The chemical problem at this site is to cover a surface that is greasy in some places and charged in others. The target, a helix-turn-helix transcriptional regulator from Alphaproteobacteria, presents helices on which aromatic and aliphatic side chains lie among lysines, arginines and glutamates. A partner has to bury the former without stranding the latter. All structures and binding outcomes here are computational estimates, and none has been measured.

Target sequence: MKEKDIAPAFAALGHEARLKIYRQLVKAGRDGLNIGDIGRLLGLPASTLAHHLGTLVQAGLVTQEKQGRETRNRADFDVMQNIVGFIADECCSGVDLSPLSSGGSTTETDATSNKDSKALA

Starting design, a 92-residue minibinder: SEEEEEEFEEEARRKYFEKLFITFFKNKELFNEILYLQIEQMIREEAEENGEEELSEEELKKKIEARQEQMLKAMEKFYKRLAEEREEEEED

Folding the sequences together gives this model.
């Protein structure tokens, strides 16, 4: 993964209001939320939410689907996993994020129950 | 021009990481909650796809917290490295 591919995501997560919006969308799961729902949950005006949602969508952290006159917003988890994986790769050798990347793990069967700190499963 | 592109991207990356970590330190509980929920969803989806039995609430919580701690440690290590690089530049 290239740094320029994740820079917008880092910028989008660098704002408290956007973190709050993202949290609500993560909690909503596959159902997602429209902007009115988010506004009621966070107590924020629609214009402020539209600006922040736009930033999150541009960063790939939120997907939008039109449902009639409303737009359904959902959290994207792949981008967030890529962010954490990038940080682990760049700064912290020895941190294993195998479940986040597609590596067919051939971990042994029932190794020790209290393995080492590198297990992330 | 390739070197100019790389310098620009490094500066942009550094700026974005600093902004993220400033927001992280101001909002630790919020960021921790996001990680917790996301990890929980991933573990539940993996179990459902594999047809595995549900973990007890305590087993699930332990798996989530272990992975959450590893992710937070990685982020903190990265931030500490960036802070040390700034101190070296300012001291000279």
């Amino acid at each position: 993964m290239k740094e320029k591919d994740i820079a917008p995501a880092f910028a989008a997560l660098g704002h408290e209001a956007r973190l709050k919006i993202y949290r609500q969308l993560v909690k909503a799961g596959r159902d997602g939320l429209n902007i009115g729902d988010i506004g009621r949950l966070l107590g924020l005006p629609a214009s402020t939410l539209a600006h922040h949602l736009g930033t999150l969508v541009q960063a790939g952290l939120v997907t939008q689907e039109k449902q009639g006159r409303e737009t359904r917003n959902r959290a994207d988890f792949d981008v967030m996993q890529n962010i954490v994986g990038f940080i682990a790769d760049e700064c912290c050798s020895g941190v294993d994020l195998s479940p986040l990347s597609s590596g067919g793990s051939t971990t042994e069967t029932d190794a020790t129950s209290n393995k080492d700190s590198k297990a992330l499963a | 021009s390739e070197e100019e592109e790389e310098e620009f991207e490094e500066e942009a990356r550094r700026k974005y990481f600093e902004k993220l970590f400033i927001t992280f330190f101001k909002n630790k509980e919020l960021f921790n909650e996001i990680l917790y929920l996301q990890i929980e969803q991933m573990i539940r989806e993996e179990a459902e796809e594999n047809g595995e039995e549900e973990l007890s609430e305590e087993e699930l919580k332990k798996k989530i917290e272990a992975r959450q701690e590893q992710m937070l440690k990685a982020m903190e290590k990265f931030y500490k490295r960036l802070a040390e690089e700034r101190e070296e530049e300012e001291e000279d």

The binder meets the target with three helices. The first lies along target residues 3 to 19, the second spans the regions around target Arg23 and Phe77, and the third follows target Val84 to Cys91. Each new design is made from, and compared with, the best so far, called the working design. The mutated residues always belong to the binder.

The first design puts methionine in place of Phe17, leucine in place of Met42 and tyrosine in place of Glu46. Phe17 rests on target Phe10 and Phe86, Met42 touches target Gln81, and Glu46 has no steady partner. Computed binding is essentially unchanged, so the start remains the working design. Met17 and Leu42 inherit the old contacts and Tyr46 finds none, suggesting that the nonpolar replacements do much the same job.

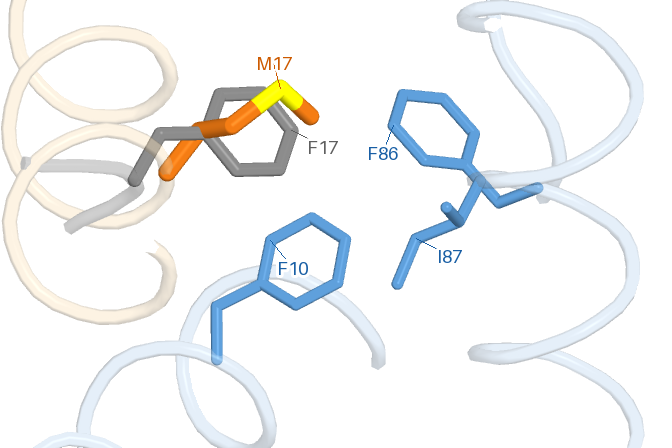
Methionine in place of Phe17 near target Phe10, Phe86 and Ile87, with the old side chain gray, the new one orange and target residues blue. These views use one predicted model apiece and draw its polar contacts as dashes; some don't hold up in repeat predictions, and the text doesn't count them.

Next come leucine in place of Thr23, isoleucine in place of Gln38 and valine in place of Gln41. Thr23 and Gln38 hydrogen-bond to the target backbone at Gly14 and Phe77, respectively, and Gln41 leans on Phe77. The calculation has no real preference, and the mutations are set aside. The binder shifts and loses both hydrogen bonds, while Ile38 reaches target Met80 and Val84, and Val41 meets target Val26, Phe77 and Met80. New nonpolar packing may offset the lost polar contacts.

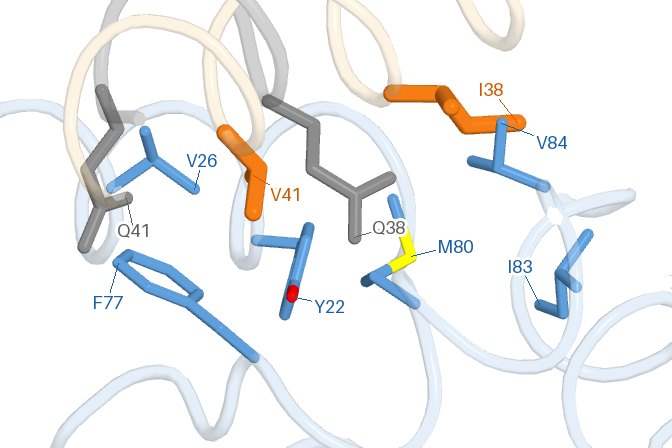
Isoleucine in place of Gln38 and valine in place of Gln41 near target Val26, Phe77, Met80 and Val84, with the old binder laid onto the new pose.

Another design has valine in place of Arg13, tryptophan in place of Leu30 and tyrosine in place of Lys63. Arg13 forms a salt bridge with target Glu3, Leu30 lies against target Leu19, Lys20 and Arg23, and Lys63 makes no lasting contact. Computed binding goes down. No reliable complex emerges, so crowding by the tryptophan or loss of the salt bridge can only be guessed at.

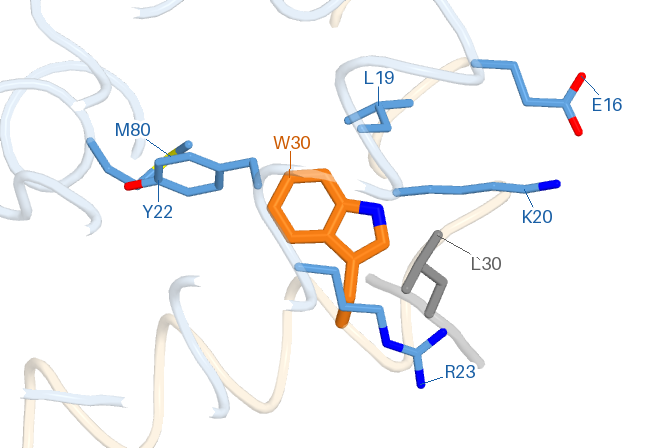
Tryptophan in place of Leu30 near target Leu19, Lys20 and Arg23.

The following design carries aspartate in place of Glu9, phenylalanine in place of Tyr16 and glutamine in place of Asn27. The original residues respectively pair with target Lys4, cover target Ala7, Phe10 and Ala11, and touch target Glu16. This design is predicted to bind more weakly, and its placement is uncertain. Each mutation preserves the general chemistry, so exact reach or the tyrosine hydroxyl may matter.

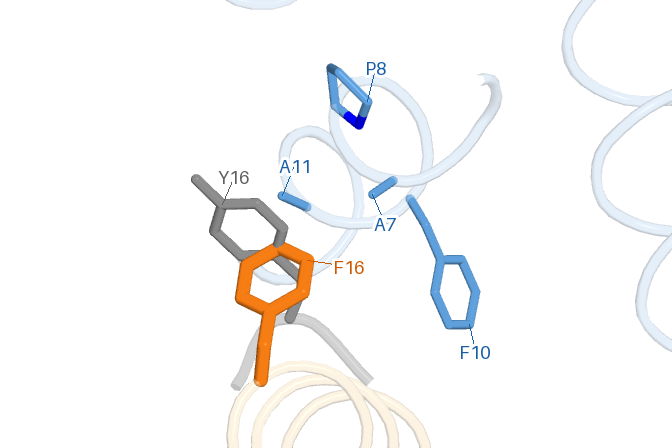
Phenylalanine in place of Tyr16 beside target Ala7, Phe10 and Ala11.

Tyrosine in place of Met42 is then combined with lysine in place of Arg67 and glycine in place of Ala74. Met42 contacts target Gln81, while Arg67 only grazes target Leu100, and Ala74 brushes target Ile87, Ala88 and Cys91. Computed binding holds level, and the working design stays. Tyr42 adds packing on target Pro99 and Leu100 and a hydrogen bond to the Pro99 backbone, and Lys67 also meets Pro99. Losing the bridge from binder Glu9 to target Lys4 may cancel these gains.

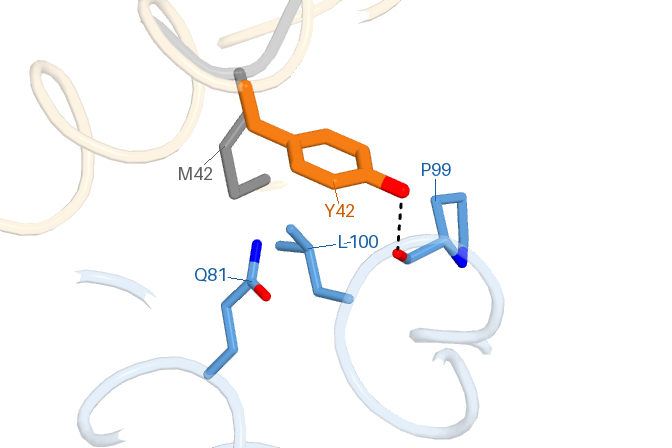
Tyrosine in place of Met42 with target Gln81, Pro99 and Leu100.

The next mutations are arginine in place of Leu35, arginine in place of Gln41 and valine in place of Phe78. Leu35 has no regular target contact, Gln41 touches target Phe77, and Phe78 covers target Ile87, Glu90 and Cys91. The set is predicted to weaken binding and gives no dependable pose. Valine may be too small to replace the ring, though the added charges could also be responsible.

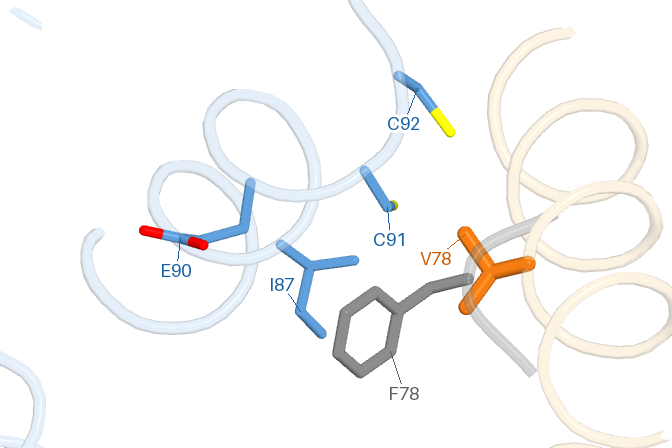
Valine in place of Phe78 near target Ile87, Glu90 and Cys91, with the variant laid onto the earlier design's pose.

A further design uses aspartate in place of Leu30, glutamate in place of Leu35 and isoleucine in place of Ala74. Leu30 sits against target Leu19, Lys20 and Arg23, Leu35 lacks a steady partner, and Ala74 skims the target near Ile87. Computed binding goes down sharply. With no trustworthy pose, the cause cannot be assigned, although charging two leucine positions at once might disturb the binder's own packing.

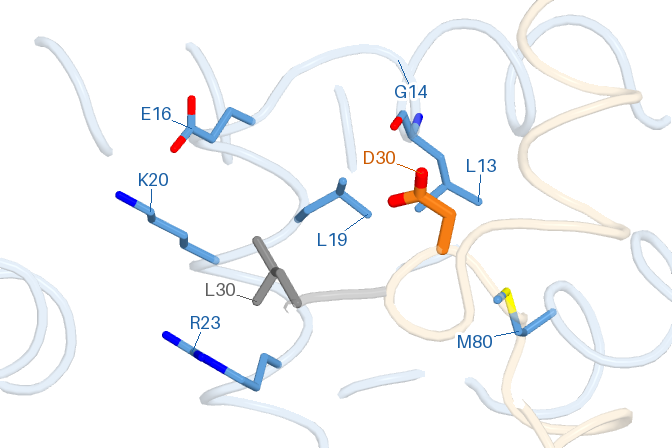
Aspartate in place of Leu30 near target Leu19, Lys20 and Arg23, with the variant laid onto the earlier design's pose.

Isoleucine in place of Phe17 comes next, with alanine in place of Glu33 and asparagine in place of Arg67. Phe17 lies on target Phe10 and Phe86, Glu33 forms a salt bridge with target Arg23, and Arg67 hardly reaches target Leu100. The design is disfavored by the calculation and cannot be placed with confidence. Alanine cannot keep the salt bridge, and branched isoleucine may fit the aromatic pair poorly.

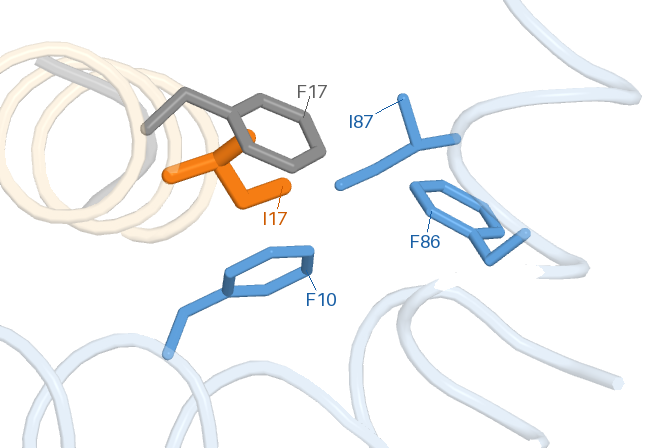
Isoleucine in place of Phe17 near target Phe10 and Phe86, with the variant laid onto the earlier design's pose.

Methionine in place of Phe17 returns, now with phenylalanine in place of Met71 and methionine in place of Ala74. Phe17 contacts target Phe10 and Phe86, Met71 rests on target Val84, and Ala74 is at the edge of contact near target Ile87. The combination is predicted to bind more tightly and becomes the working design. Met17 and Phe71 keep the old partners, while Met74 settles onto target Ile87 and Ala88. Elsewhere, binder Glu45 pairs with target Arg30, and binder Arg81 hydrogen-bonds to the backbone of target Cys91. Since Met17 appeared earlier in a neutral design, fuller packing by the third helix is the likelier explanation.

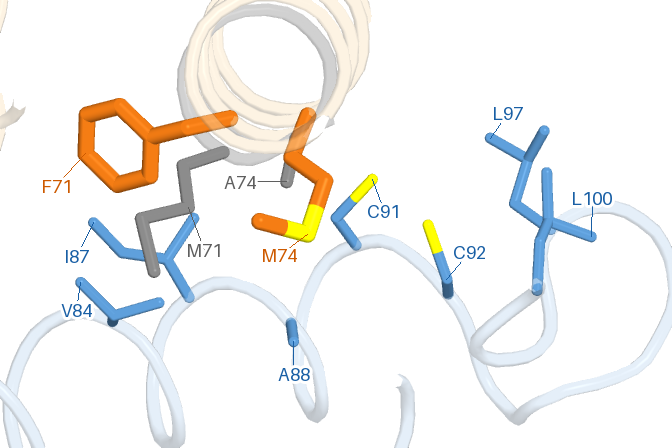
Methionine in place of Ala74 and phenylalanine in place of Met71 beside target Val84, Ile87, Ala88 and Cys91.

The next design has phenylalanine in place of Leu20, which packs against target Phe10 and Leu13. Computed binding goes up, and Phe20 joins the working design. The ring keeps both partners, and binder Asn27 gains contact with target Leu19. A broader aromatic surface probably fills this nonpolar patch more completely.

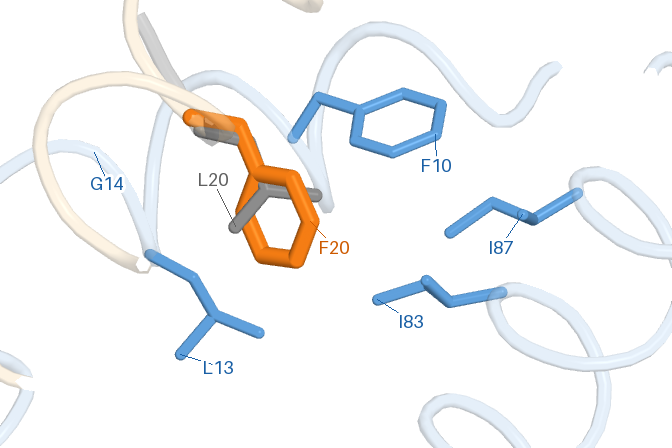
Phenylalanine in place of Leu20 near target Phe10 and Leu13, with the old binder laid onto the new pose.

Three mutations on the first helix follow: valine in place of Tyr16, tryptophan in place of Met17 and aspartate in place of Phe20. Tyr16 now touches target Ala11, Met17 meets target Phe10 and Phe86, and Phe20 covers target Phe10 and Leu13. Together they are predicted to diminish binding. The binder moves, Val16 has no steady contact, and binder Thr23 loses its backbone hydrogen bond. Trp17 adds target Ala7, but Asp20 puts a charge against target Phe10 and Ala11, which is probably costly.

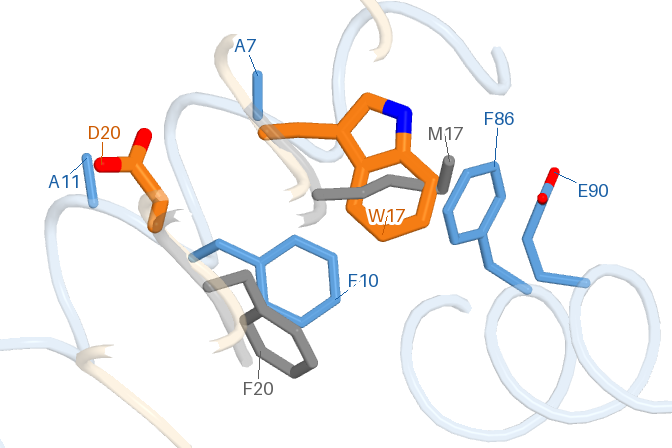
Aspartate in place of Phe20 and tryptophan in place of Met17 near target Ala7, Phe10, Ala11 and Phe86, with the old binder laid onto the new pose.

Tyrosine in place of Gln41, the residue leaning on target Phe77, is then tested alone. It is strongly disfavored by the calculation, and no convincing pose remains. The loss belongs to this mutation in this background, but there are no contacts to explain it.

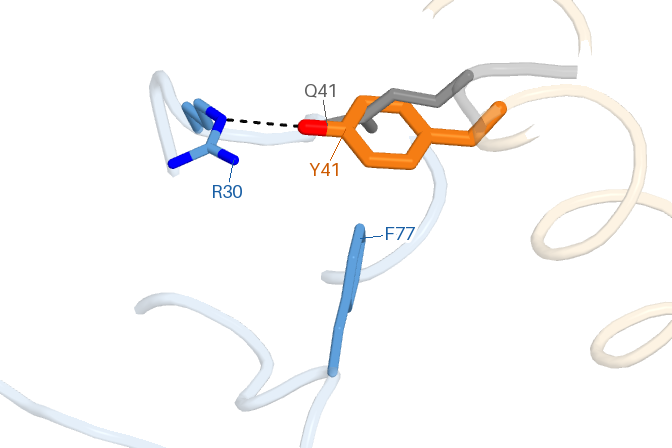
Tyrosine in place of Gln41 near target Arg30 and Phe77.

Another design introduces arginine in place of Glu33, glutamate in place of Phe71 and isoleucine in place of Phe78. Glu33 pairs with target Arg23, Phe71 covers target Val84 and Ile87, and Phe78 lies on target Ile87, Glu90 and Cys91. Computed binding goes down steeply, leaving the pose unresolved. Any of the three could contribute, by bringing like charges together, burying an acid or shrinking a packing surface.

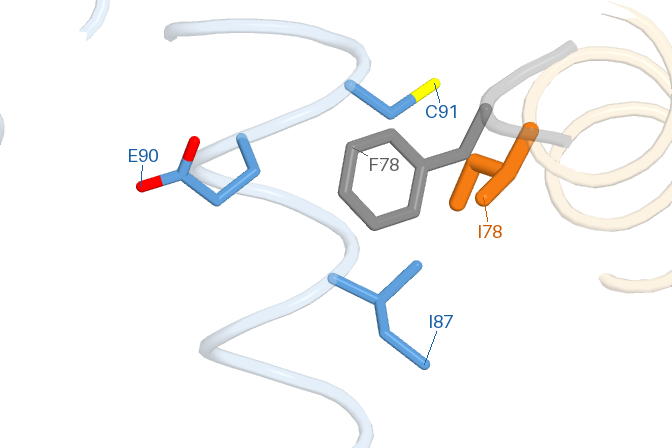
Isoleucine in place of Phe78 near target Ile87, Glu90 and Cys91, with the variant laid onto the earlier design's pose.

Next, leucine in place of Arg13 accompanies aspartate in place of Leu30 and tyrosine in place of Gln41. In the working design Arg13 touches target Ala7, Leu30 contacts target Leu19, Lys20 and Arg23, and Gln41 meets target Phe77. The trio is predicted to boost binding greatly, and all three are carried forward. Leu13 packs on target Ala7 and Phe10, Asp30 forms salt bridges with target Lys20 and Arg23, and Tyr41 stays on Phe77. Binder Glu33 also reaches target Lys27. Matching leucine to a greasy patch and an acid to a basic one plausibly explains the gain. Yet Tyr41 alone and Asp30 in other company both came with large predicted losses, so context matters and no single mutation can claim the credit.

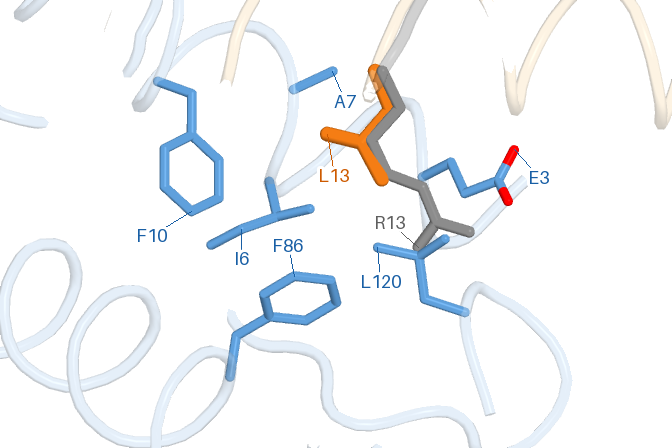
Leucine in place of Arg13 near target Glu3, Ala7, Phe10 and Phe86.

On this background come isoleucine in place of Glu6, arginine in place of Glu33 and lysine in place of Glu46. Only Glu33 has steady partners, bridging to target Arg23 and Lys27. The design is predicted to bind far more weakly and has no credible pose. Repulsion between Arg33 and those basic residues is the natural suspect, consistent with the earlier design carrying it.

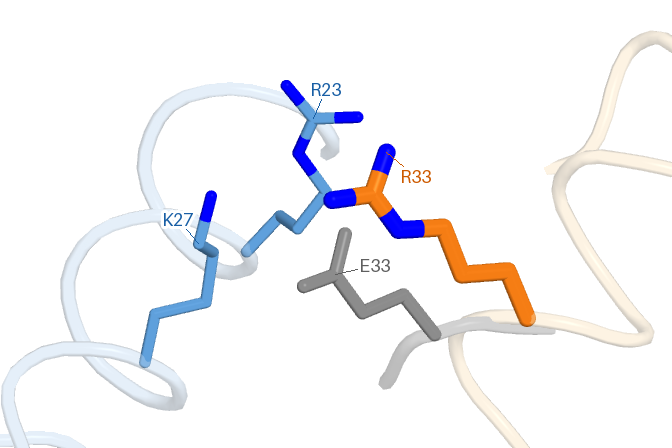
Arginine in place of Glu33 near target Arg23 and Lys27, with the variant laid onto the earlier design's pose.

The following design has tyrosine in place of Thr23, glutamine in place of Glu33 and tryptophan in place of Tyr41. Thr23 hydrogen-bonds to the backbone of target Gly14, Glu33 pairs with target Arg23 and Lys27, and Tyr41 rests on target Phe77. These mutations are predicted to weaken binding greatly. Trp41 keeps Phe77, but the binder shifts, Tyr23 packs without the hydrogen bond, and Gln33 manages only a hydrogen bond to Arg23. Binder Asn27 also loses target Glu16, and binder Asp30 its bridge to target Lys20. The unravelling of this polar network probably accounts for much of the loss.

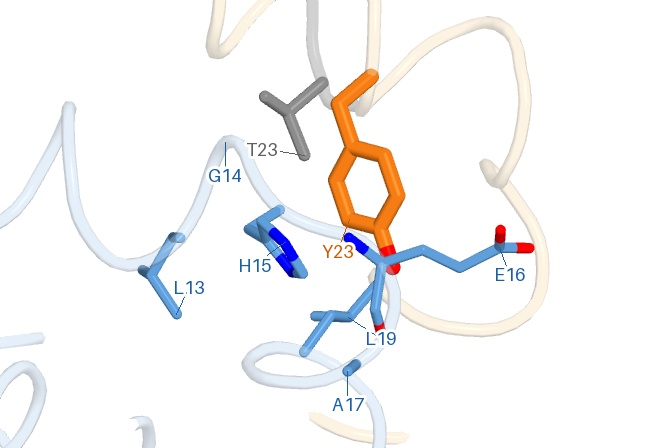
Tyrosine in place of Thr23 beside target Gly14, His15, Glu16 and Leu19.

Tyrosine in place of Leu37 is tried with asparagine in place of Gln38 and serine in place of Arg81. Leu37 lies on target Val26 and Lys27, Gln38 hydrogen-bonds to target Gln81 and the Phe77 backbone, and Arg81 holds target Glu90 by a salt bridge and a backbone hydrogen bond. Computed binding goes down. Tyr37 keeps the same neighbours, but Asn38 packs without hydrogen bonding and Ser81 has no stable contact. Both shorter side chains seem to lack the necessary reach.

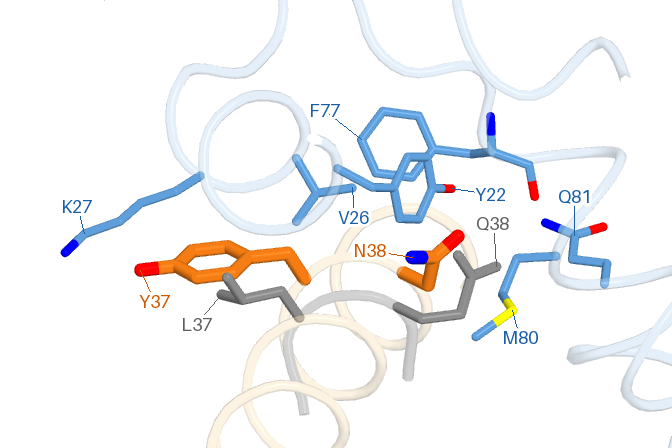
Asparagine in place of Gln38 and tyrosine in place of Leu37 near target Val26, Lys27, Phe77 and Gln81.

Another design puts arginine in place of Lys19, which only grazes target Gly14. Computed binding scarcely moves, and the lysine stays. Arg19 does pack against Gly14, but this small contact apparently adds little.

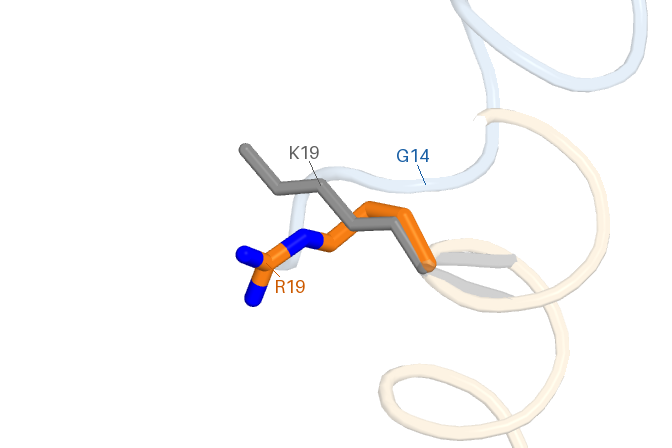
Arginine in place of Lys19 beside target Gly14, with the old binder laid onto the new pose.

The best design overall carries Leu13, Met17, Phe20, Asp30, Tyr41, Phe71 and Met74. It is predicted to bind far more tightly than the start, with a confidently modelled interface.

Final design: SEEEEEEFEEEALRKYMEKFFITFFKNKEDFNEILYLQIEYMIREEAEENGEEELSEEELKKKIEARQEQFLKMMEKFYKRLAEEREEEEED

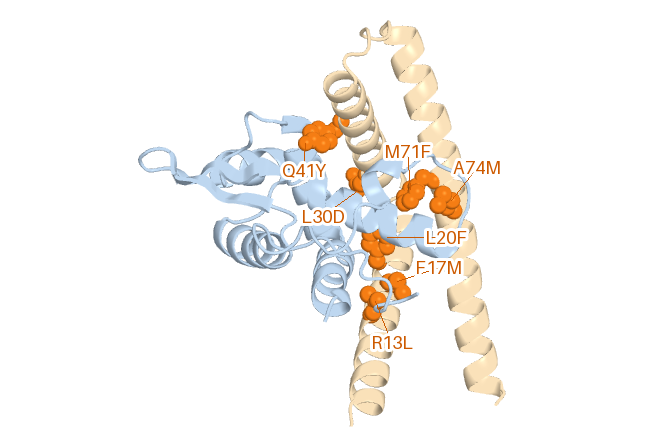
The whole final complex, with the target pale blue, the binder pale orange and side chains that differ from the start shown as orange spheres.

For this target, the predictions favor nonpolar cover on two patches. Around target Ala7, Phe10, Leu13 and Phe86, the binder supplies Leu13, Tyr16, Met17 and Phe20, the last being the only gain traced to a single mutation. Along target Val84 to Cys91, it supplies the large hydrophobic side chains Phe71, Met74, Met75 and Phe78. Binder Ile34 and Leu37 add packing near target Tyr22 and Val26, while Tyr41 on target Phe77 is favored only in combination.

The predictions also favor acids at binder positions 30 and 33, facing target Lys20, Arg23 and Lys27, and polar side chains of the right reach: binder Thr23 to the target Gly14 backbone, Asn27 to target Glu16, Gln38 to target Gln81 and the Phe77 backbone, and Arg81 to target Glu90. They argue against removing or reversing the charge at binder position 33, placing acids at 20 or 71, and shortening the side chains at 16, 78 or 81. Those warnings come from designs with several mutations, so each remains an inference.